# Editing a minibinder along a strand of FliN

Let's begin with a methionine. It sits midway along an extended strand of our target, the bacterial flagellar motor switch protein FliN, and our 82-residue minibinder surrounds it with hydrophobic side chains. Every structure we discuss is computed, and every gain, loss or tie is an estimate rather than a measurement.

Here is the target: MAAKQAPKKEVADDIVEKAVAEQKDNFEQLQDVKVTLSMELGQTSKTLDEITEIGEQSLIELDKQVGDPVDVFINGKLFARGEVVTVSENFGVRLTEIVGKA

And here is the starting binder: SDSMSFELSVEPDPNDPNRLIFRLFVIFEITLKPEGNKLVATINDPKIGSLKMTITIDPKTGEITVAIEPIIKKEEIRKAAQ

Modelled complex:
């Protein structure tokens, strides 16, 4: 699913702004935000001949490794690019570019 | 309520009509709960285990970070691609 001073635009900014506003408005009330978030783990390409050789138990290697850039989608729309990072022994994604449009 | 799933997208290669491009996505349908200055979700599923997703905004720079626990391994990706 960058940072720039565009109005009305970046889906991640919208989600975060809404959540922050709801937290401020809901000091005595808790409200949740529901989203669909997706990230591309990788891709590969195959010729038609190679595809005819794919069967059960075939291994399909993807093109990404830990540390590679990933695309982040919010509700099916490309929202951001990031890089896989380690945060206190866990994996994370640092958003490096917001690509959604205003 | 929260869930994690995998989706495989298959599309023709626009530059080579004899190739297909396979893309694997992990998809989270999540409820983010405010916890201080963060939005946090926890997904517990017997098939995928426990995942914690945290969205953090640095209040000074506006930098946004998405953290996912645990680590997605290559073996789990291979199973999802089947």
């Amino acid at each position: 699913m960058a940072a720039k001073q565009a109005p009305k635009k970046e889906v991640a900014d919208d989600i975060v702004e809404k959540a922050v506003a709801e937290q401020k408005d809901n000091f005595e009330q808790l409200q949740d935000v529901k989203v669909t978030l997706s990230m591309e783990l990788g891709q590969t390409s195959k010729t038609l001949d190679e595809i005819t050789e794919i069967g059960e138990q075939s291994l399909i290697e993807l093109d990404k490794q830990v540390g590679d850039p990933v695309d982040v989608f919010i509700n099916g729309k490309l929202f951001a690019r990031g890089e896989v990072v380690t945060v206190s022994e866990n994996f994370g994604v640092r958003l490096t570019e917001i690509v959604g449009k205003a | 309520s929260d869930s994690m799933s995998f989706e495989l997208s298959v599309e023709p290669d626009p530059n080579d009509p004899n190739r297909l491009i396979f893309r694997l996505f992990v998809i989270f349908e999540i409820t983010l709960k405010p916890e201080g200055n963060k939005l946090v979700a926890t997904i517990n599923d017997p098939k995928i285990g426990s995942l914690k997703m945290t969205i953090t905004i640095d209040p000074k720079t506006g930098e946004i970070t998405v953290a996912i626990e645990p680590i997605i391994k290559k073996e789990e990706i291979r199973k999802a691609a089947q």

That methionine is target M39, touched by binder F25, V26 and F28. They belong to the binder's second strand, which pairs through backbone hydrogen bonds with the target from V33 to K46. The binder's fifth strand pairs with target F91 and V93. At each step, we compare a variant with the running best, initially this design.

## Step 1: I30L

Following I30L, the binder is predicted to bind about as strongly as before. On the second strand, leucine keeps isoleucine's backbone pairing and side-chain contact with target V35. Either branching pattern seems to suit this greasy neighbor. We keep isoleucine.

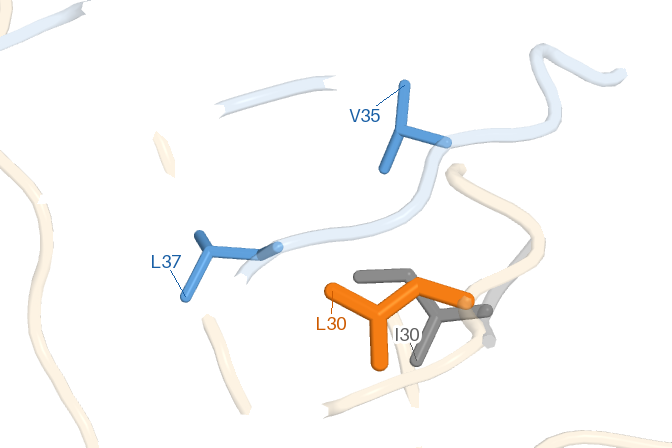
Binder I30L beside target V35 and L37, with the old side chain gray, the new one orange and target residues blue. Dashes in these pictures mark polar contacts in a single prediction; a bond that most other predictions lack is treated as absent in the text.

## Step 2: E29M

Next door, the modelled interface after E29M is plausibly as stable as before. Glutamate only grazes target V35 and T36, and methionine does likewise, so removing the charge changes little. We leave the edit behind.

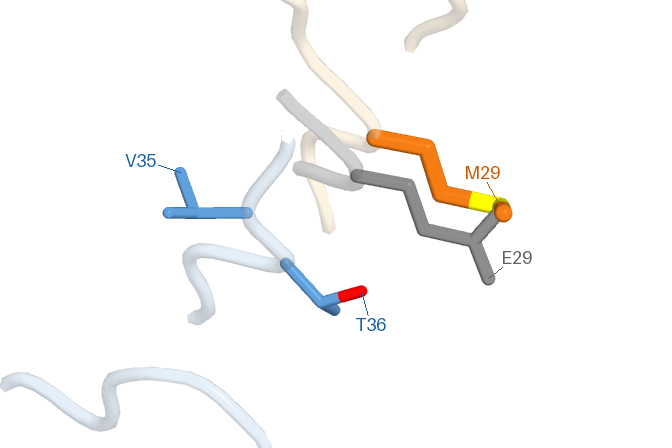
Binder E29M with target V35 and T36.

## Step 3: I55M

We evaluate I55M, on the fourth strand, and the computed call is neutral. The binder repositions, trading a faint touch on target V16 for one on V33. Neither hydrophobic side chain engages much, and isoleucine stays.

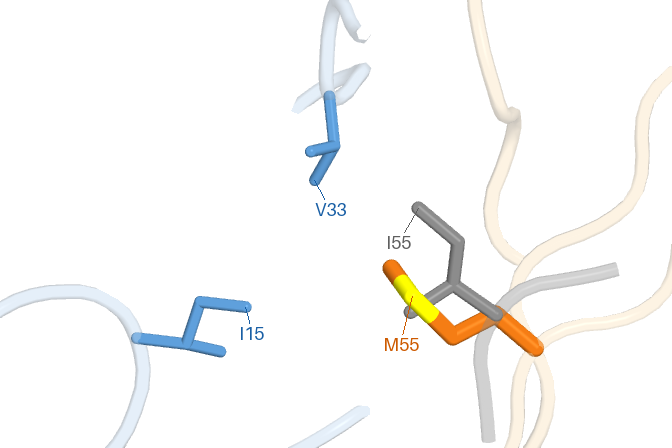
Binder I55M near target I15 and V33, with the old binder overlaid on the new pose.

## Step 4: E69L

Against the running best, E69L computes as flat for binding. This fifth-strand glutamate hydrogen-bonds to target N90, which leucine's side chain cannot do; it leans on target V87 instead. The binder moves, and its K33 loses a salt bridge to target D32. Hydrophobic contact may offset the polar losses, but we don't keep it.

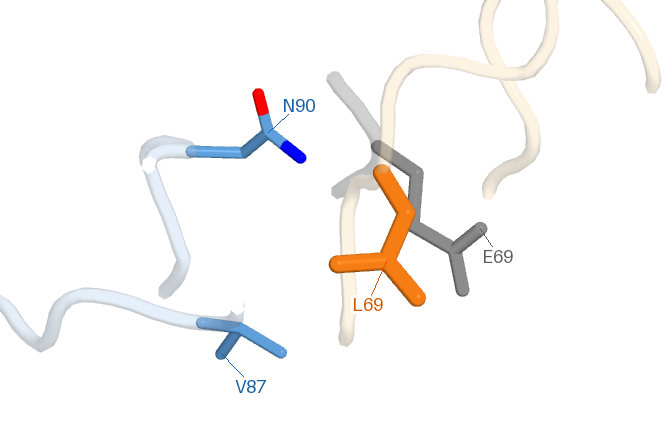
Binder E69L with target V87 and N90.

## Step 5: N18Y

Our prediction for N18Y is affinity-neutral. This loop residue bonds to target L48 through its backbone, which tyrosine can do equally well. As the binder resettles, its R19 loses a hydrogen bond to the target S45 backbone, and its M53 leaves target L37. Asparagine stays.

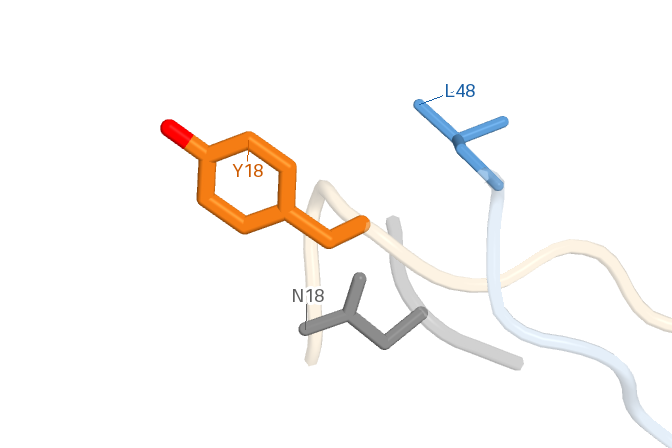
Binder N18Y beside target L48, with the old binder overlaid on the new pose.

## Step 6: E69R

Swapping in E69R should, by prediction, leave an equally good binder. Arginine gives up the hydrogen bond and merely brushes target N90, while binder I57 picks up target F27. With acidic, hydrophobic and basic residues tying, position 69 looks permissive here. We keep glutamate.

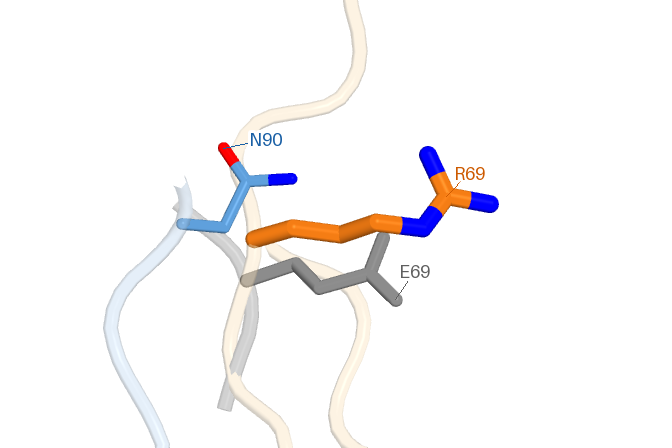
Binder E69R beside target N90.

## Step 7: K33V and I64Y

Following K33V and I64Y, predicted binding is essentially unchanged. Valine forfeits the second strand's salt bridge to target D32. On the fifth strand, a glancing contact with target L95 gives way to tyrosine resting against target V16, V20 and A102, in an altered pose. Gains and losses may cancel, though we cannot separate the edits. Neither is kept.

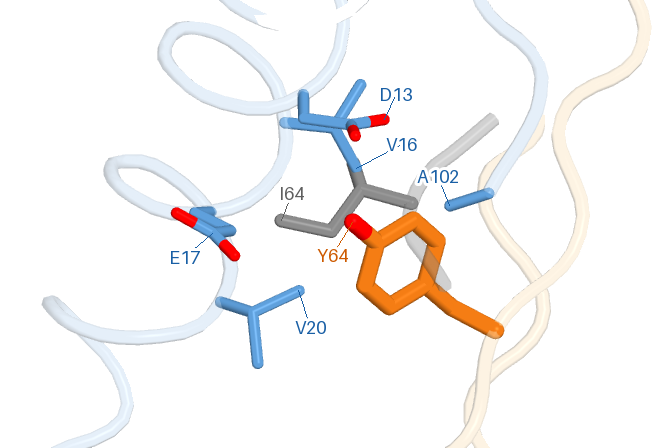
Binder I64Y with target D13, V16, E17, V20 and A102, with the old binder overlaid on the new pose.

## Step 8: I71W and I77F

The computed interface after I71W and I77F is plausibly just as stable. Neither position, on the fifth strand and the helix respectively, holds a steady target contact before or after. The larger aromatics apparently find nothing to grip, so we drop both.

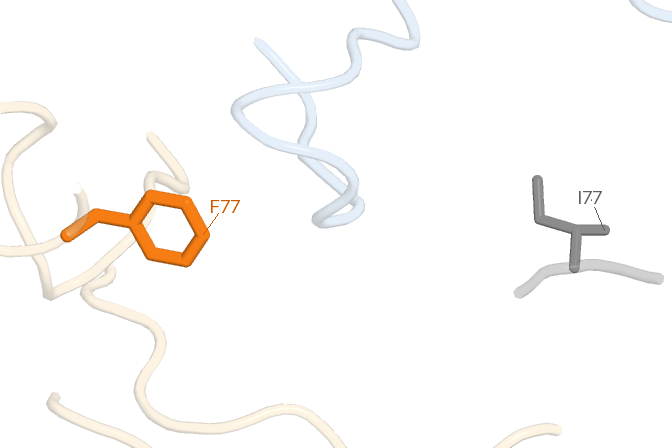
Binder I77F, with the old binder overlaid on the new pose and no target residue close enough to draw.

## Step 9: L20F and L24V

For L20F with L24V, both on the second strand, the computed call is neutral. Phenylalanine keeps leucine's contacts with target L48 and I51. The shorter valine still reaches target L62 but loses side-chain contact with L41. The binder shifts, yet both backbone pairings survive, which may explain the tolerance. Both leucines stay.

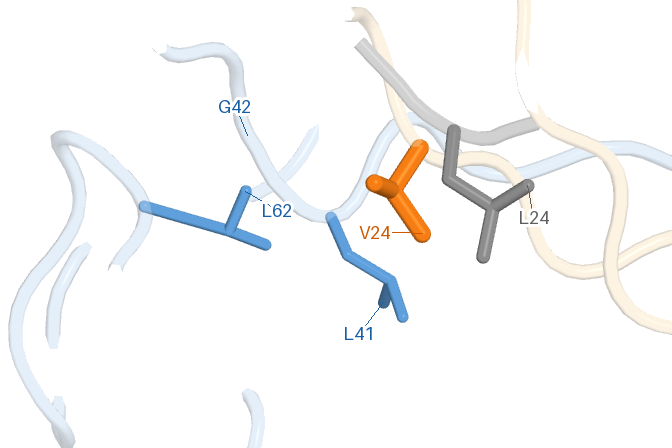
Binder L24V with target L41, G42 and L62.

## Step 10: L32Q

Compared with the running best, L32Q computes as negative for binding. This second-strand leucine pairs with target V33 and nestles against V35. A polar amide plausibly suits those valines poorly, but the variant's placement is too uncertain to tell us which contacts change. We reject it.

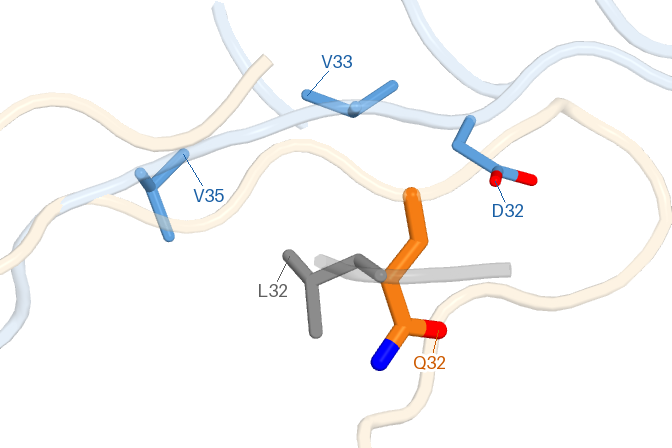
Binder L32Q laid onto the earlier design's pose, near target D32, V33 and V35.

## Step 11: I64T and I71T

Our prediction for I64T with I71T is strongly affinity-enhancing. On the fifth strand, position 64 trades its faint touch on target L95 for contact with V16, and position 71, previously unengaged, meets target V87. The binder settles differently: its F22 gains target I60, and its I68 gains target L37 and F79, although its M53 leaves L37.

Why might that be? Threonine keeps the beta-branching that favors strands while being smaller and more polar, perhaps letting this strand seat better. We cannot credit either edit alone. Both go into the new running best.

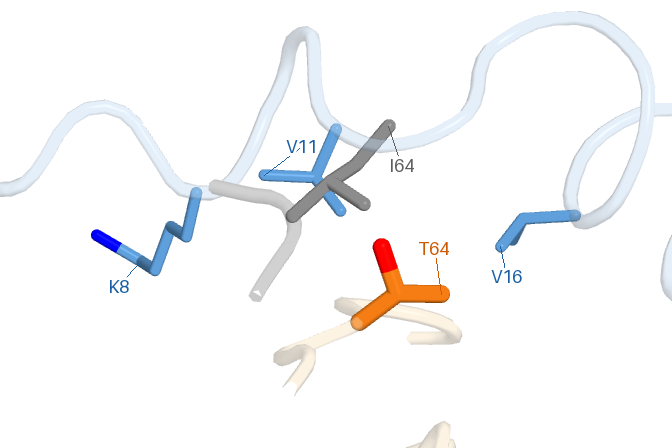
Binder I64T near target K8, V11 and V16, with the old binder overlaid on the new pose.

## Step 12: I30T

Swapping in I30T is predicted to leave a far weaker binder. Threonine preserves the backbone pairing with target V35 but loses the side-chain contact. The binder moves, and its F22 comes away from target T44 and I60. Since leucine was tolerated earlier, this position probably needs hydrophobic bulk. We keep isoleucine.

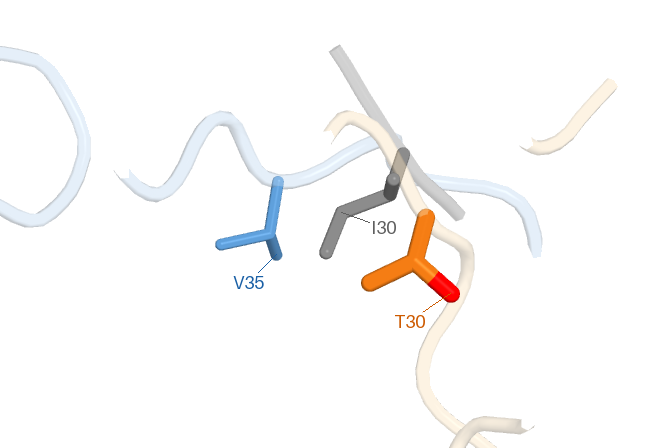
Binder I30T beside target V35.

## Step 13: L24M

Following L24M, the binder is predicted to bind much more weakly. Methionine retains the pairing with target L41 and G42 and the contacts with L41 and L62, while binder A81 loses a backbone bond to target I60. The local contacts don't explain so large a drop. Valine was tolerated in an earlier pair, so branching may matter. Leucine stays.

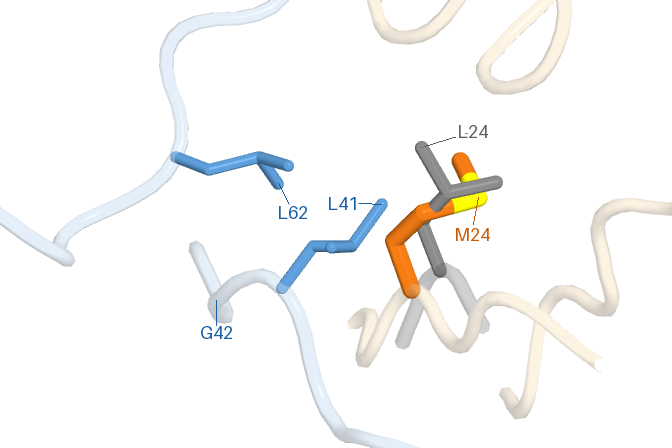
Binder L24M with target L41, G42 and L62.

## Step 14: P34W

The modelled interface after P34W is plausibly no more or less stable. At this end of the second strand, proline touches target L30 and Q31. Tryptophan keeps L30, reaches target A19 and hydrogen-bonds to the Q31 backbone. But binder K33 loses its salt bridge, and binder T64 leaves target V16. It looks like an even trade, and proline stays.

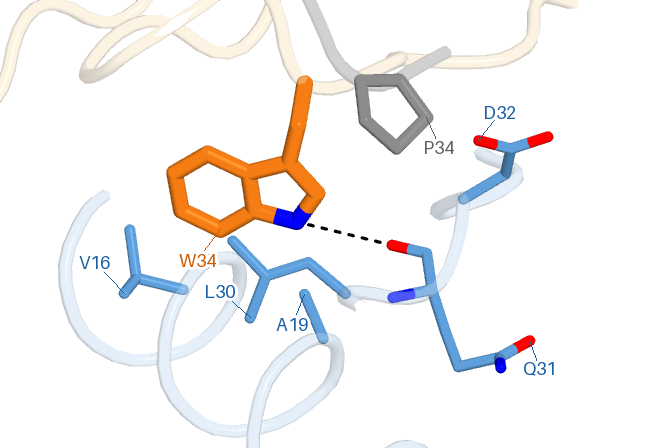
Binder P34W with target V16, A19, L30, Q31 and D32.

## Step 15: E29L

For E29L, the computed call is strongly unfavorable. Leucine makes firmer contact with target T36 than glutamate does, but the binder is displaced: its F22 loses target T44 and I60, and its I68 loses target L37. Methionine was tolerated in the starting design, so lost charge alone is a doubtful explanation; leucine's shape or the changed background may matter. We reject it.

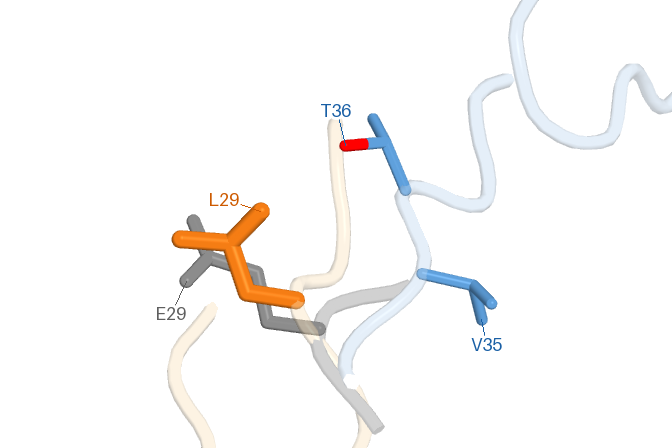
Binder E29L near target V35 and T36, with the old binder overlaid on the new pose.

## Step 16: I57L

Against the running best, I57L computes as flat. This fourth-strand position gives up target F27 and only skims A19. Elsewhere, binder F22 and A81 engage target L59, while binder L32 loses side-chain contact with target V33. These changes seem to balance, and isoleucine stays.

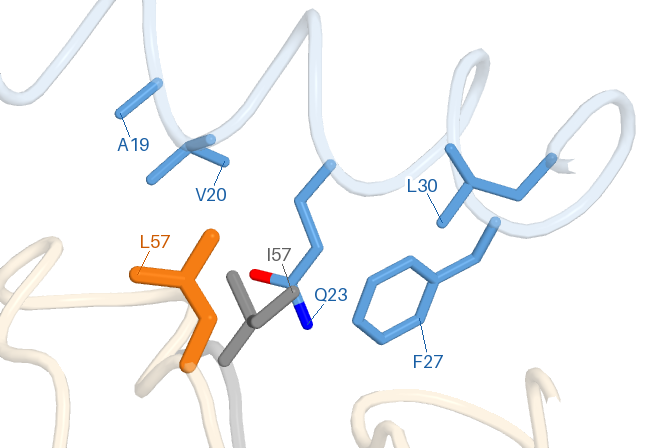
Binder I57L with target A19, V20, Q23, F27 and L30.

## Step 17: P70A

Our prediction for P70A is affinity-enhancing. This fifth-strand proline touches target M39 and V93, but its ring leaves no backbone NH to donate. Alanine restores that donor, keeps M39 and forms a backbone hydrogen bond with V93, the likely source of the gain. Binder L51 also gains target L37, though binder I68 loses target F79 and binder T71 loses target V87. This becomes the running best.

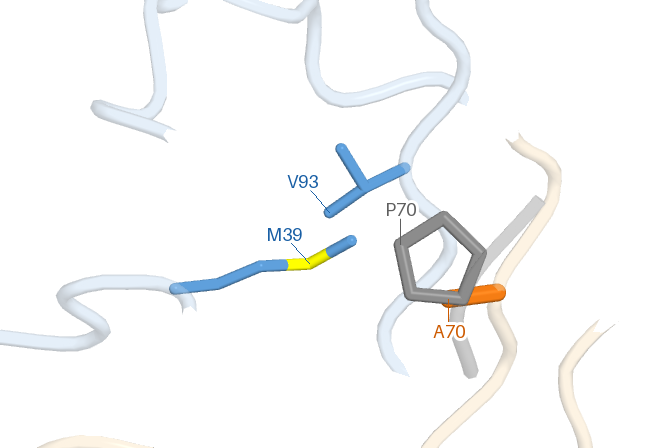
Binder P70A with target M39 and V93.

## Step 18: L32Y and A67L

Swapping in L32Y and A67L is expected to leave an equally good binder. Tyrosine preserves leucine's hold on target V33 and V35 and adds I15; its ring plausibly supplies nonpolar surface that glutamine lacks. On the fifth strand, position 67 goes from brushing target L95 and T96 to lying against R94. The added contacts bring no net benefit, so neither edit is kept.

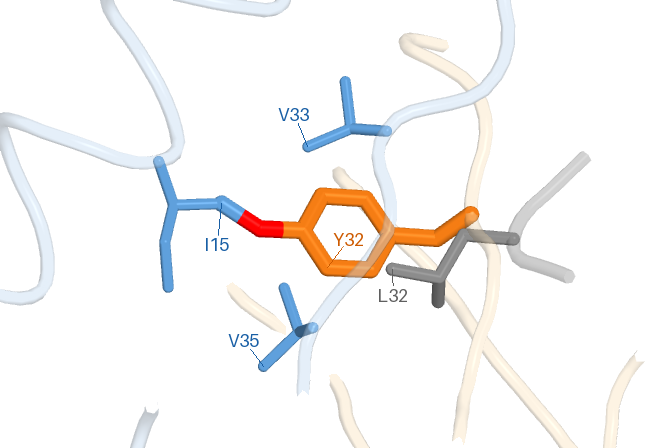
Binder L32Y with target I15, V33 and V35.

## Step 19: L8R and F25Y

Following L8R and F25Y, predicted binding stays about level. On the first strand, arginine leans on target I60, which leucine hardly reaches. On the second, tyrosine retains target M39 and E40 but loses F73. Binder A81 also loses its backbone bond to target L59. Gains may again offset losses, and we keep neither edit.

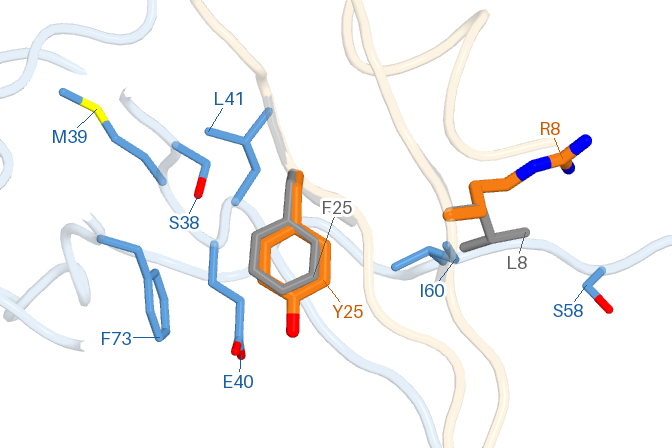
Binder F25Y and L8R with target S38, M39, E40, L41, S58, I60 and F73.

## What FliN asks of a binder

The best design overall carries I64T, P70A and I71T. It is predicted to bind far better than the start, with a confidently modelled interface.

Here is its sequence: SDSMSFELSVEPDPNDPNRLIFRLFVIFEITLKPEGNKLVATINDPKIGSLKMTITIDPKTGETTVAIEATIKKEEIRKAAQ

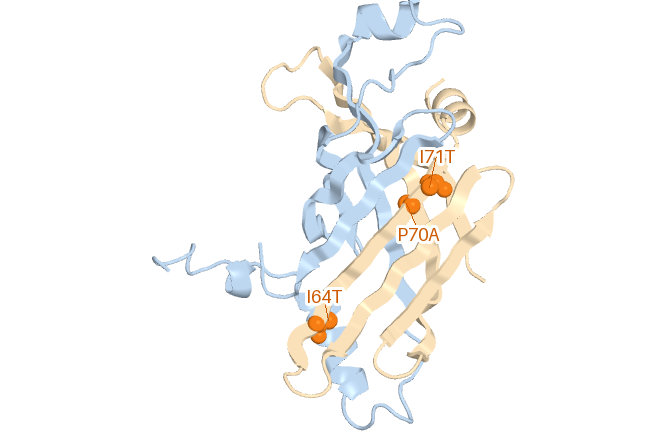
The final complex, with the target pale blue, the binder pale orange and side chains that differ from the start as orange spheres.

The predictions favor a binder that pairs with two stretches of target backbone. The second strand keeps its original partners, while the fifth ends up in a new register, with binder T64, V66, I68, A70 and I72 bonding to target V99, E97, L95, V93 and F91. There, they favor the threonine pair at 64 and 71, and a free backbone NH at 70.

Over that backbone, they favor hydrophobic side chains: binder L20 and F22 against target I51, L24 against target L41, and I30 and L32 against target V35. Binder F25, V26, F28 and A70 surround our methionine, M39. Binder R19, R23 and K33 add salt bridges to target E50, E40 and D32, though the last appears dispensable, and binder E29 hydrogen-bonds to target T36.

Finally, the predictions argue against threonine at binder position 30, glutamine at 32, methionine at 24, leucine at 29 and proline at 70. Extra bulk repeatedly adds contacts without improving predicted binding, so judge each edit by how the whole binder sits.